# Antibody recognition of Protease II

Protease II is a serine peptidase from Gammaproteobacteria. The sequence used here may represent a single domain of the enzyme.

Target sequence: MEELIPPRENIMLEGFTLFTDWLVVEERQRGLTSLRQINRKTREVIGIAFDDPAYVTWIAYNPEPETARLRYGYSSMTTPDTLFELDMDTGERRVLKQTEVPGFMRRITAVNTCG

The site spans β-strands and their adjoining loops, where acidic and basic side chains lie among hydrophobic ones. The binder is an antibody Fv.

Starting design: VH: EVQLQQSGAELVKPGASVKLSCTASGFTFSYNNVHWVKQRPEQGLEWIGRIILRKGEIKYDPKFQGKATITADTSSNTAYLQLSSLTSEDTAVYYCARSIHEAYWGQGTTLTVSS VL: DIVLTQSQKFMSTSVGDRVSVTCKASQNLYGSLAWYQQKPGQSPKALIYSTYLRHSGVPDRFTGSGSGTDFTLTISNVQSEDLAEYFCQQQLAAPYTFGGGTKLEIK

Folding the sequences together gives this model.
């Protein structure tokens, strides 16, 4: 009952997607988004990592619930929208596609020091 | 209490085969992955392979293909590592570990291959 | 295979210090890096996964950081029980290779 998803202050649930064996939750804490996968049988909670210190992540379109493969999005100030596939049973991941960067990104002033 | 209890130390002759065991308790065995890892002082930690118990799906590091055989018996909550055609290079401590991130390890089994 | 290099095989520090163990990967890991502690005579213990996420029961003085190919385990306020060998492991794709290890001595 308690400790399946230990509550932390200032964490907002933004969305979720249910798979046969996994529950994926999208959360926000202090302006940062994160994804976690929760094993529906064992209650094990596993966070999903990202490469940059400042990023946005989201659950992408996952129409097939009978799978262990999660499609999710990621972007940062220096990385365009990238679609990943995570095998939730193994932790392996790969890039499915990276959104074409408009010329806008070539003009963006770096603001990575404003954090 | 989560436990991975490994079989006792083995002393075997070159050319023989050996089967090491790893018995689980305190968690839902069939909903987990079991990994096998070899450790030698000069070579460090080497991932041998894993089985995804729910699927029966096995993956090996190519350098252990043909040397190692991973099996499991879900009725006894036991995973096995069989090593064939033993040489002195197979002298090592062998660990089993559970979960997709190898979060819990057995105590290890010392294998000594000696003429 | 993804190669992980821990360039410092031995490190020495004192109780109360801050020490950093480094790990460099042969390719971008997209944050799929774990850290393990192995005390003398014991099996490895998982400390960190996904670059910075601590396993349950791991003290908060252990922190992970890094991105791309460069990763760091930092131990703040080092304690005598931190005498161990520390290994990184990539979990991006099988075979899930390990770094060569860094032995931390407490002087």
């Amino acid at each position: 009952m308690e400790e399946l998803i230990p509550p932390r202050e200032n964490i907002m649930l933004e969305g979720f997607t249910l798979f046969t064996d996994w529950l994926v939750v999208e959360e926000r804490q202090r302006g940062l988004t994160s994804l976690r996968q929760i094993n529906r049988k064992t209650r094990e909670v596993i966070g999903i990592a990202f490469d940059d210190p400042a990023y946005v992540t989201w659950i992408a379109y996952n129409p097939e619930p009978e799978t262990a493969r999660l499609r999710y999005g990621y972007s940062s100030m220096t990385t365009p929208d990238t679609l990943f596939e995570l095998d939730m049973d193994t932790g392996e991941r790969r890039v499915l596609k990276q959104t074409e960067v408009p010329g806008f990104m070539r003009r963006i002033t770096a603001v990575n020091t404003c954090g | 209490e989560v436990q991975l209890q490994q079989s006792g130390a083995e002393l075997v002759k070159p050319g023989a085969s050996v089967k090491l065991s790893c018995t689980a308790s305190g968690f839902t065995f069939s909903y987990n992955n079991v990994h096998w890892v070899k450790q030698r002082p000069e070579q460090g930690l080497e991932w041998i392979g894993r089985i995804i118990l729910r699927k029966g799906e096995i993956k090996y590091d190519p350098k252990f293909q043909g040397k190692a055989t991973i099996t499991a018996d879900t009725s006894s909550n036991t995973a096995y590592l069989q090593l064939s055609s033993l040489t002195s290079e197979d002298t090592a401590v062998y660990y089993c570990a559970r979960s997709i991130h190898e979060a819990y390890w057995g105590q290890g089994t010392t294998l000594t291959v000696s003429s | 295979d993804i190669v992980l290099t821990q360039s410092q095989k031995f490190m020495s520090t004192s109780v109360g210090d801050r020490v950093s163990v480094t790990c460099k990967a042969s390719q971008n890991l997209y944050g799929s890096l774990a850290w393990y502690q192995q005390k003398p005579g014991q099996s490895p213990k998982a400390l960190i996964y996904s670059t910075y996420l601590r396993h349950s029961g791991v003290p908060d003085r252990f922190t992970g950081s890094g991105s791309g190919t460069d990763f760091t385990l930092t131990i703040s306020n080092v304690q005598s029980e931190d005498l161990a060998e520390y290994f990184c492991q990539q979990q991006l794709a099988a075979p899930y290779t390990f770094g060569g290890g860094t032995k931390l001595e407490i002087k």

Every structure and binding outcome described here is a computational prediction, and none comes from an assay. Numbering runs sequentially along each chain, without an antibody numbering scheme. Binder residues are marked VH or VL, and unmarked residues belong to the target. Each round mutates the best design so far, called the reference, and is judged against it.

## 1. VL Gln91→Asn

Shortening VL Gln91 to asparagine in CDR-L3 gives a poorer predicted binder, and the starting design remains the reference. Both side chains carry an amide, and both only graze Gly91 and Glu92. The contacts do not explain the loss.

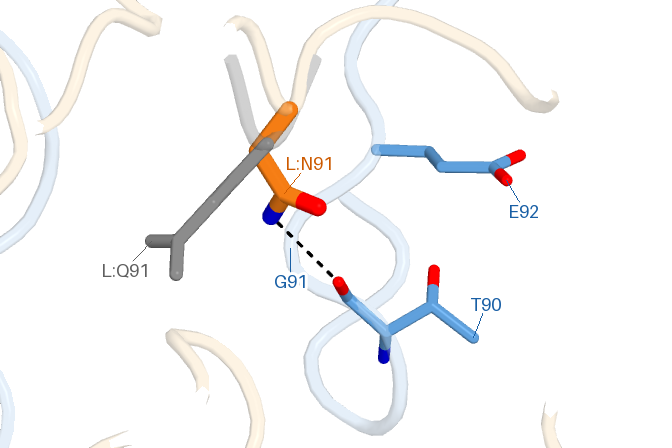
VL Gln91→Asn beside Thr90, Gly91 and Glu92, with the old side chain in gray, the new one in orange and the target residues in blue. Only one of the repeated predictions is pictured each time, with dashes for its possible hydrogen bonds; some don't hold up in repeat predictions, and the text doesn't count them.

## 2. VL Gly31→Glu

With VL Gly31→Glu in CDR-L1, the design is a far poorer predicted binder, so glycine stays. The glycine has no consistent target contact, and the variant cannot be placed on the target with confidence. In the earlier pose, a glutamate would lie near Asp51 and Asp52, which suggests charge repulsion or crowding.

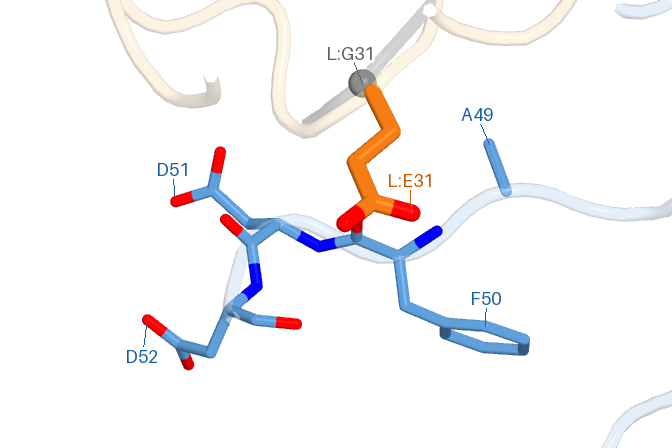
VL Gly31→Glu laid onto the earlier design's pose, near target Ala49, Phe50, Asp51 and Asp52.

## 3. VH Ile100→Ser

The CDR-H3 mutation VH Ile100→Ser makes a poorer predicted binder and is dropped. Isoleucine rests against Ile46, Asp89 and Thr90. Serine keeps only the Thr90 contact and adds a hydrogen bond to that residue's backbone. The new bond apparently cannot repay the loss of nonpolar surface.

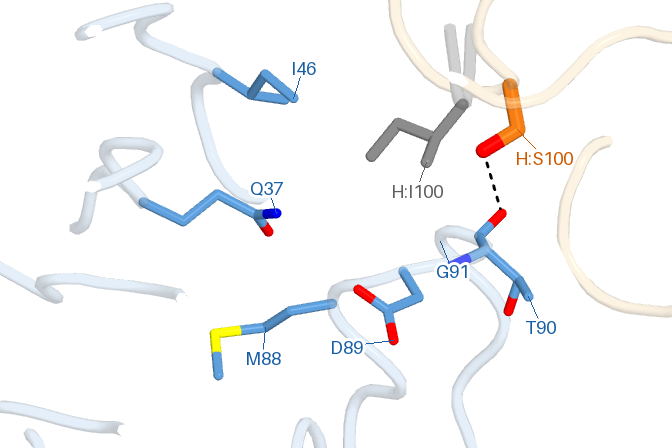
VH Ile100→Ser among target residues including Ile46, Asp89 and Thr90.

## 4. VH Arg98→Tyr, VL Ser32→Pro and VL Tyr49→Lys

Together, VH Arg98→Tyr, VL Ser32→Pro and VL Tyr49→Lys yield a poorer predicted binder, and none is kept. In CDR-H3, VH Tyr98 loses the arginine's marginal contact with Glu44. In CDR-L1, VL Pro32 gives up the serine's hydrogen bond to Arg93.

The framework residue VL Tyr49 covers Ile46 and Gly47 and bonds to the Gly47 backbone, whereas lysine finds no lasting partner. VH Ile100 also parts from Ile46, and VL Leu53 from Gly47, although VH Arg50 gains a salt bridge with Glu92. Uncovering Ile46 and Gly47 is a plausible cost, but no single mutation can be blamed.

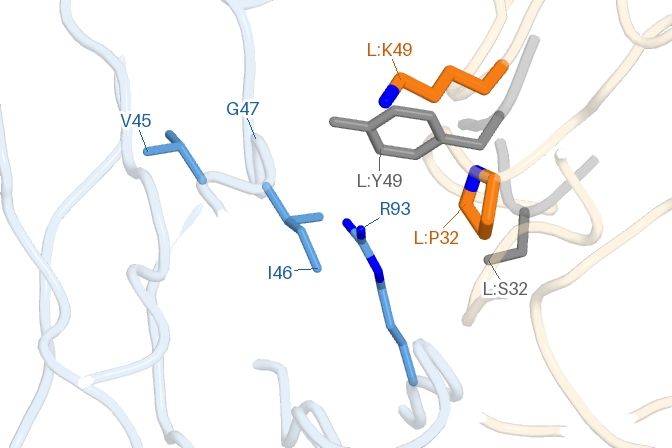
VL Tyr49→Lys and VL Ser32→Pro with target Val45, Ile46, Gly47 and Arg93.

## 5. VH Ile100→Val, VL Tyr30→His and VL Tyr52→Arg

Combining VH Ile100→Val, VL Tyr30→His and VL Tyr52→Arg produces a comparable predicted binder, so the reference stands. Valine, also branched and nonpolar, preserves the isoleucine's contacts. VL His30 in CDR-L1 stays against Phe84 but loses Val95. In CDR-L2, VL Arg52 trades the tyrosine's hydrogen bond with Tyr55 for bonds to the backbone of Phe50 and Asp52. VH Arg98 gains a salt bridge with Glu44. These gains and losses may cancel.

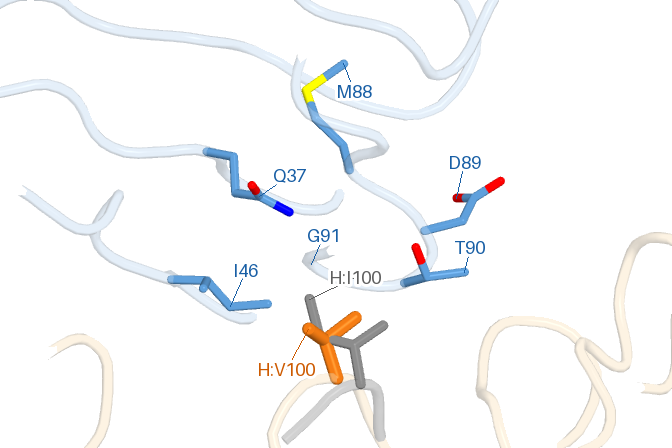
VH Ile100→Val with target residues including Ile46, Asp89 and Thr90.

## 6. VL Leu92→Asn

VL Leu92→Asn in CDR-L3 gives a better predicted binder, which becomes the reference. Leucine lies against Arg93, and their backbones share a hydrogen bond. Asparagine gives up that packing but still bonds to the Arg93 backbone. Elsewhere, the VL Gly31 backbone now bonds to Asp51, and VL Tyr52 to the Phe50 backbone. Replacing leucine with a smaller residue may let the VL loops settle more favorably.

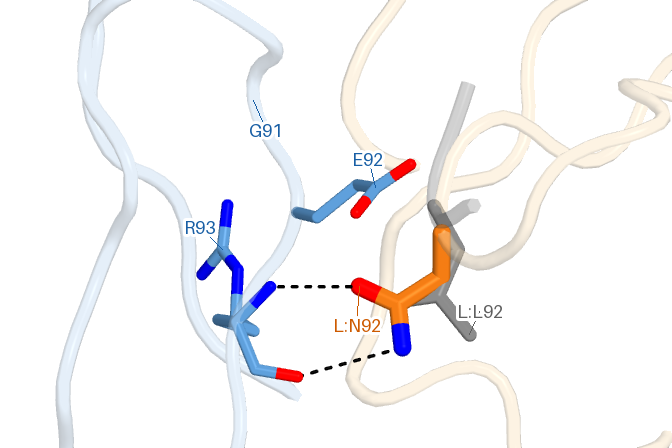
VL Leu92→Asn next to target Gly91, Glu92 and Arg93.

## 7. VH Tyr31→Glu, VL Tyr30→His and VL Tyr52→Arg

The design carrying VH Tyr31→Glu, VL Tyr30→His and VL Tyr52→Arg is a better predicted binder, and all three mutations go forward. In CDR-H1, VH Tyr31 simply leans on Lys41. Glutamate keeps that contact, pairs its negative charge with the lysine, meets Thr42 and hydrogen-bonds to Asn39.

VL His30 retains Phe84 and exchanges Val95 for Arg93, to which its backbone also bonds. VL Arg52 lies against Phe50, replacing the tyrosine's Ala49 contact and its bond to the Phe50 backbone. The salt bridge between VH Arg98 and Glu44 appears again.

Since both VL mutations also feature in round 5, the glutamate is a tempting explanation. However, the two variants also differ at VH 100 and VL 92, so its effect is not isolated.

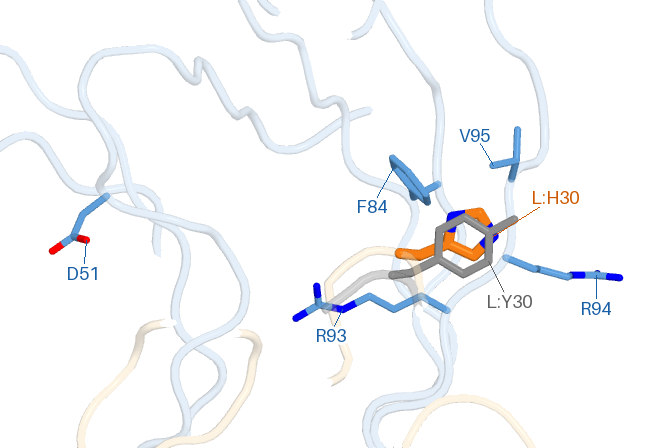
VL Tyr30→His near target residues including Phe84, Arg93 and Val95.

## 8. VH Arg50→Leu

A poorer predicted binder results from VH Arg50→Leu in CDR-H2, and arginine is retained. It only brushes Thr90, while leucine makes no regular contact. VH Lys59 gains a salt bridge with Glu92, but VL Asn92 loses its bond to the Arg93 backbone. The cost may therefore be indirect, arising from a shift in neighboring loops.

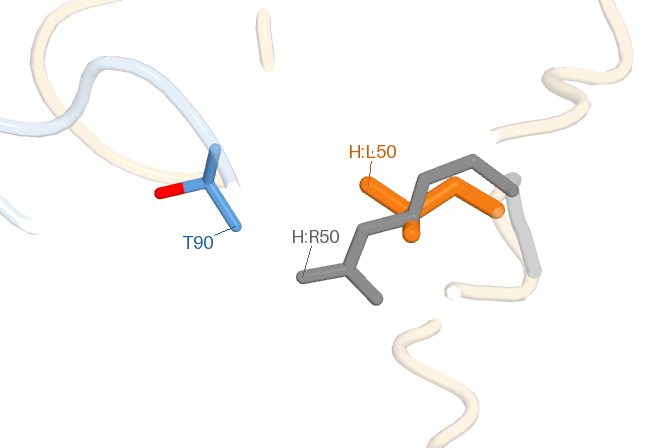
VH Arg50→Leu beside target Thr90.

## 9. VL Asn92→Ala

After VL Asn92→Ala, the design is about as good a predicted binder as the reference, which keeps asparagine. Alanine merely skims Glu92, and both this position and VL His30 lose their packing and hydrogen bonds with Arg93. Those contacts seem dispensable, so the gain in round 6 may owe more to removing leucine than to adding an amide.

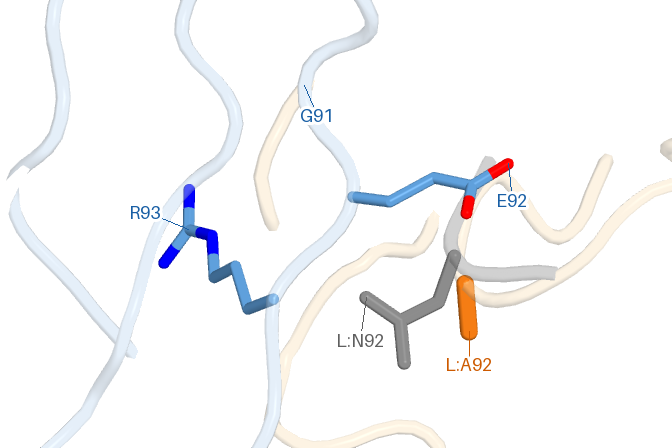
VL Asn92→Ala with target Gly91, Glu92 and Arg93.

## 10. VL Ser50→Arg

VL Ser50→Arg in CDR-L2 leaves a roughly equivalent predicted binder and is not adopted. Serine hydrogen-bonds to Arg93. Arginine instead bonds to Gln37 and the Gly47 backbone, while bringing its positive charge close to that of Arg93. VH His101 gains contact with Ile46, and VH Arg98 loses its salt bridge with Glu44. Repulsion and the lost bridge may offset the new contacts.

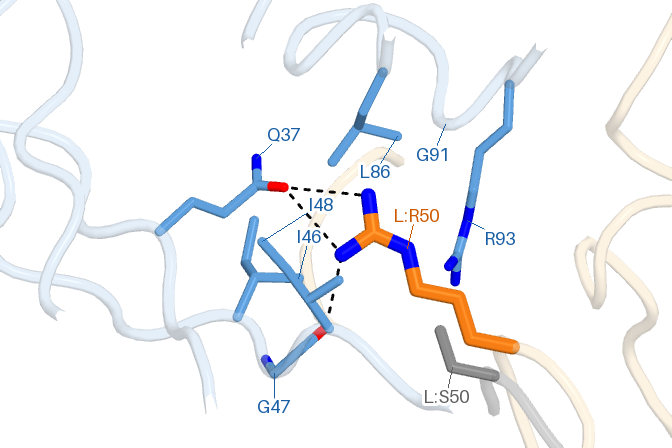
VL Ser50→Arg among target residues including Gln37, Gly47 and Arg93.

## 11. VL Ser32→Leu

The CDR-L1 variant VL Ser32→Leu is a far poorer predicted binder and is set aside. In the reference, serine makes only glancing contact with Gly91 and Arg93. With leucine, no reliable arrangement of the complex emerges. The larger side chain probably lacks room, though there are no contacts to confirm this.

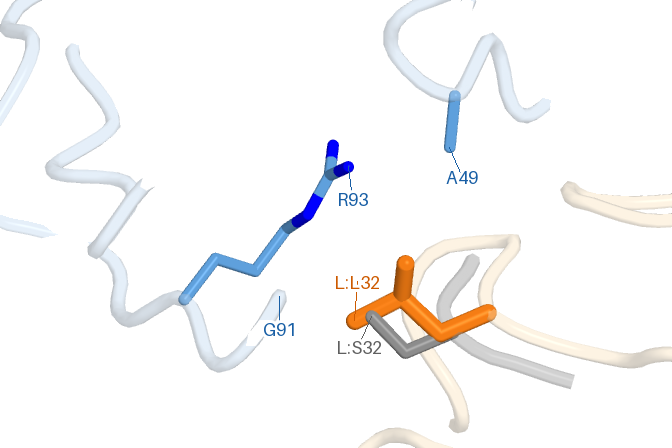
VL Ser32→Leu near target Ala49, Gly91 and Arg93.

## 12. VL Ser50→Ala

Removing a hydroxyl through VL Ser50→Ala creates a better predicted binder and a new reference. The hydrogen bond to Arg93 gives way to nonpolar contact with Ala49. A methyl group may suit this spot because it fits against the target without the charge conflict that arginine brings.

The changes also spread. VH Ile52 meets Asp89, VH His101 bonds to the Thr90 backbone, and VH Glu31 approaches the like-charged Asp21. The salt bridge from VH Arg98 to Glu44 disappears, as do the bond from VL His30 to Arg93 and the contact of VL Tyr49 with Ile46. The benefit may thus not be wholly local.

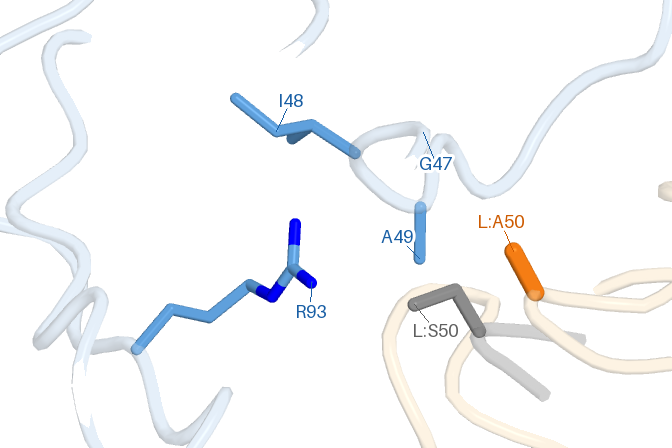
VL Ser50→Ala beside target Gly47, Ile48, Ala49 and Arg93.

## 13. VH Arg98→Thr

With VH Arg98→Thr, the Fv is a poorer predicted binder, and the reference holds. Arginine only just reaches Glu44, and threonine has no stable contact. VH Ile52 leaves Asp89, VH His101 loses its Thr90 bond, and VH Glu31 moves away from Asp21. Meanwhile, VL Tyr49 regains Ile46, and VL Ser32 and VL Asn92 bond to the backbones of Gly91 and Arg93, respectively. The arginine may help position CDR-H3 or complement the nearby negative charge, either of which also fits round 4.

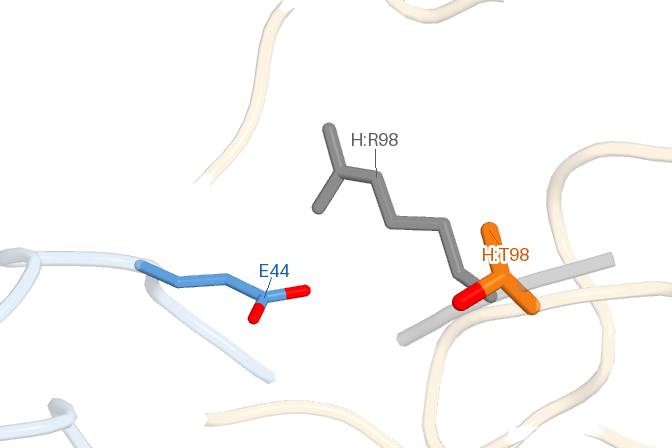
VH Arg98→Thr with target Glu44.

## 14. VH Glu31→Tyr, VL His30→Phe and VL Arg52→Tyr

Introducing VH Glu31→Tyr, VL His30→Phe and VL Arg52→Tyr makes a poorer predicted binder, and all three are discarded. VH Tyr31 still touches Lys41 but lacks the salt bridge and the links to Asn39 and Thr42. VL Phe30 replaces packing against Arg93 with faint contacts there and along Ala49 to Asp51. VL Tyr52 bonds to Tyr55 instead of the Phe50 backbone. VH Ile52 also loses Asp89, and VL Gly31 its bond to Asp51. The result agrees with round 7, again without separating the mutations.

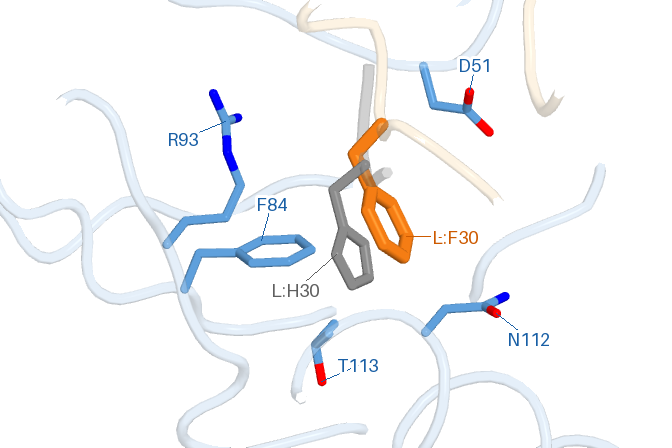
VL His30→Phe near target residues including Asp51, Phe84 and Arg93.

## 15. VL Ala94→Tyr

VL Ala94→Tyr in CDR-L3 produces a far poorer predicted binder, so alanine remains. Alanine bonds to Glu92 through its backbone. Tyrosine also bonds to Glu92 and presses against it, while VL Tyr96 loses its own packing there. VH Ile52 shifts from Asp89 to Thr90, and VL His30 regains its backbone bond to Arg93. The added ring may displace VL Tyr96, but the contacts hardly account for so large a loss.

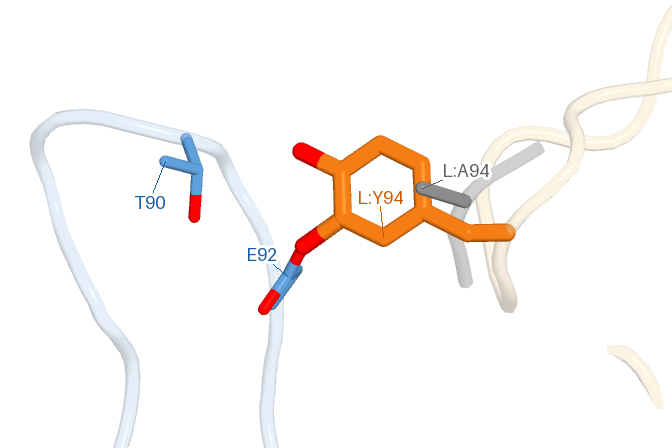
VL Ala94→Tyr beside target Thr90 and Glu92.

## 16. VH Glu31→Tyr, VH Lys55→Ala and VL Asn92→His

The combination of VH Glu31→Tyr, VH Lys55→Ala and VL Asn92→His gives a far poorer predicted binder and is not carried forward. VH Tyr31 touches Lys41 and bonds to Asn39 through its backbone, but loses Thr42 and the Lys41 salt bridge. VH Ala55 in CDR-H2 forfeits the salt bridge with Asp89. VL His92, like the asparagine in this reference, makes only slight contact.

The bonds from VL Gly31 to Asp51 and from VL Arg52 to Phe50 also vanish, while VL His30 regains its bond to Arg93. The lost charge pairs plausibly contribute, although each mutation's share is unknown.

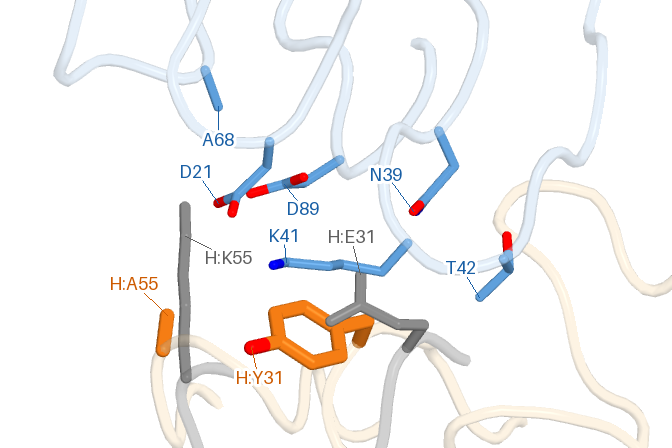
VH Glu31→Tyr and VH Lys55→Ala with target residues including Asn39, Lys41, Thr42 and Asp89.

## What the predictions favor

The best design is the reference from round 12, a far better predicted binder than the start, with a confidently modelled interface. It carries VH Tyr31→Glu, VL Tyr30→His, VL Ser50→Ala, VL Tyr52→Arg and VL Leu92→Asn.

Final design: VH: EVQLQQSGAELVKPGASVKLSCTASGFTFSENNVHWVKQRPEQGLEWIGRIILRKGEIKYDPKFQGKATITADTSSNTAYLQLSSLTSEDTAVYYCARSIHEAYWGQGTTLTVSS VL: DIVLTQSQKFMSTSVGDRVSVTCKASQNLHGSLAWYQQKPGQSPKALIYATRLRHSGVPDRFTGSGSGTDFTLTISNVQSEDLAEYFCQQQNAAPYTFGGGTKLEIK

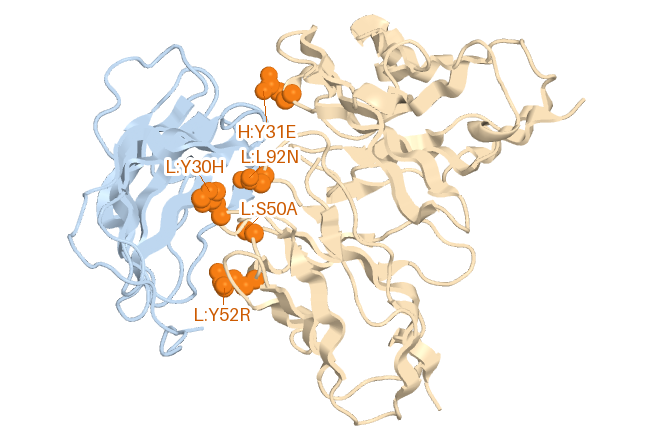
The whole final complex, with the target in pale blue, the binder in pale orange and the side chains that differ from the start as orange spheres.

On VH, the predictions favor complementary charges around a nonpolar contact. VH Arg54 pairs with Asp21 and Asp89, VH Lys55 with Asp89, and VH Glu31 with Lys41, although none of these is tested alone. VH 100 suits a branched hydrophobic residue, with isoleucine lying against Trp22, Ile46, Asp89 and Thr90. Arginine is preferred at VH 50 and VH 98 despite little direct contact.

On VL, they favor small residues close to the target: VL Gly31 by Asp51, VL Ser32 near Gly91, VL Ala50 against Ala49, and VL Ala94 sharing Glu92 with VL Tyr96. Asparagine is preferred to leucine at VL 92, where alanine does about as well as asparagine. VL Tyr49 and VL Arg52 supply hydrogen bonds to the target backbone at Gly47 and Phe50, while VL His30 rests on Arg93.

The predictions weigh most heavily against glutamate at VL 31, bulky side chains at VL 32 or VL 94, and the combined change that strips the salt bridges from VH 31 and VH 55 while placing histidine at VL 92. At this site, a side chain's size and charge appear to be better guides than the prospect of an extra hydrogen bond.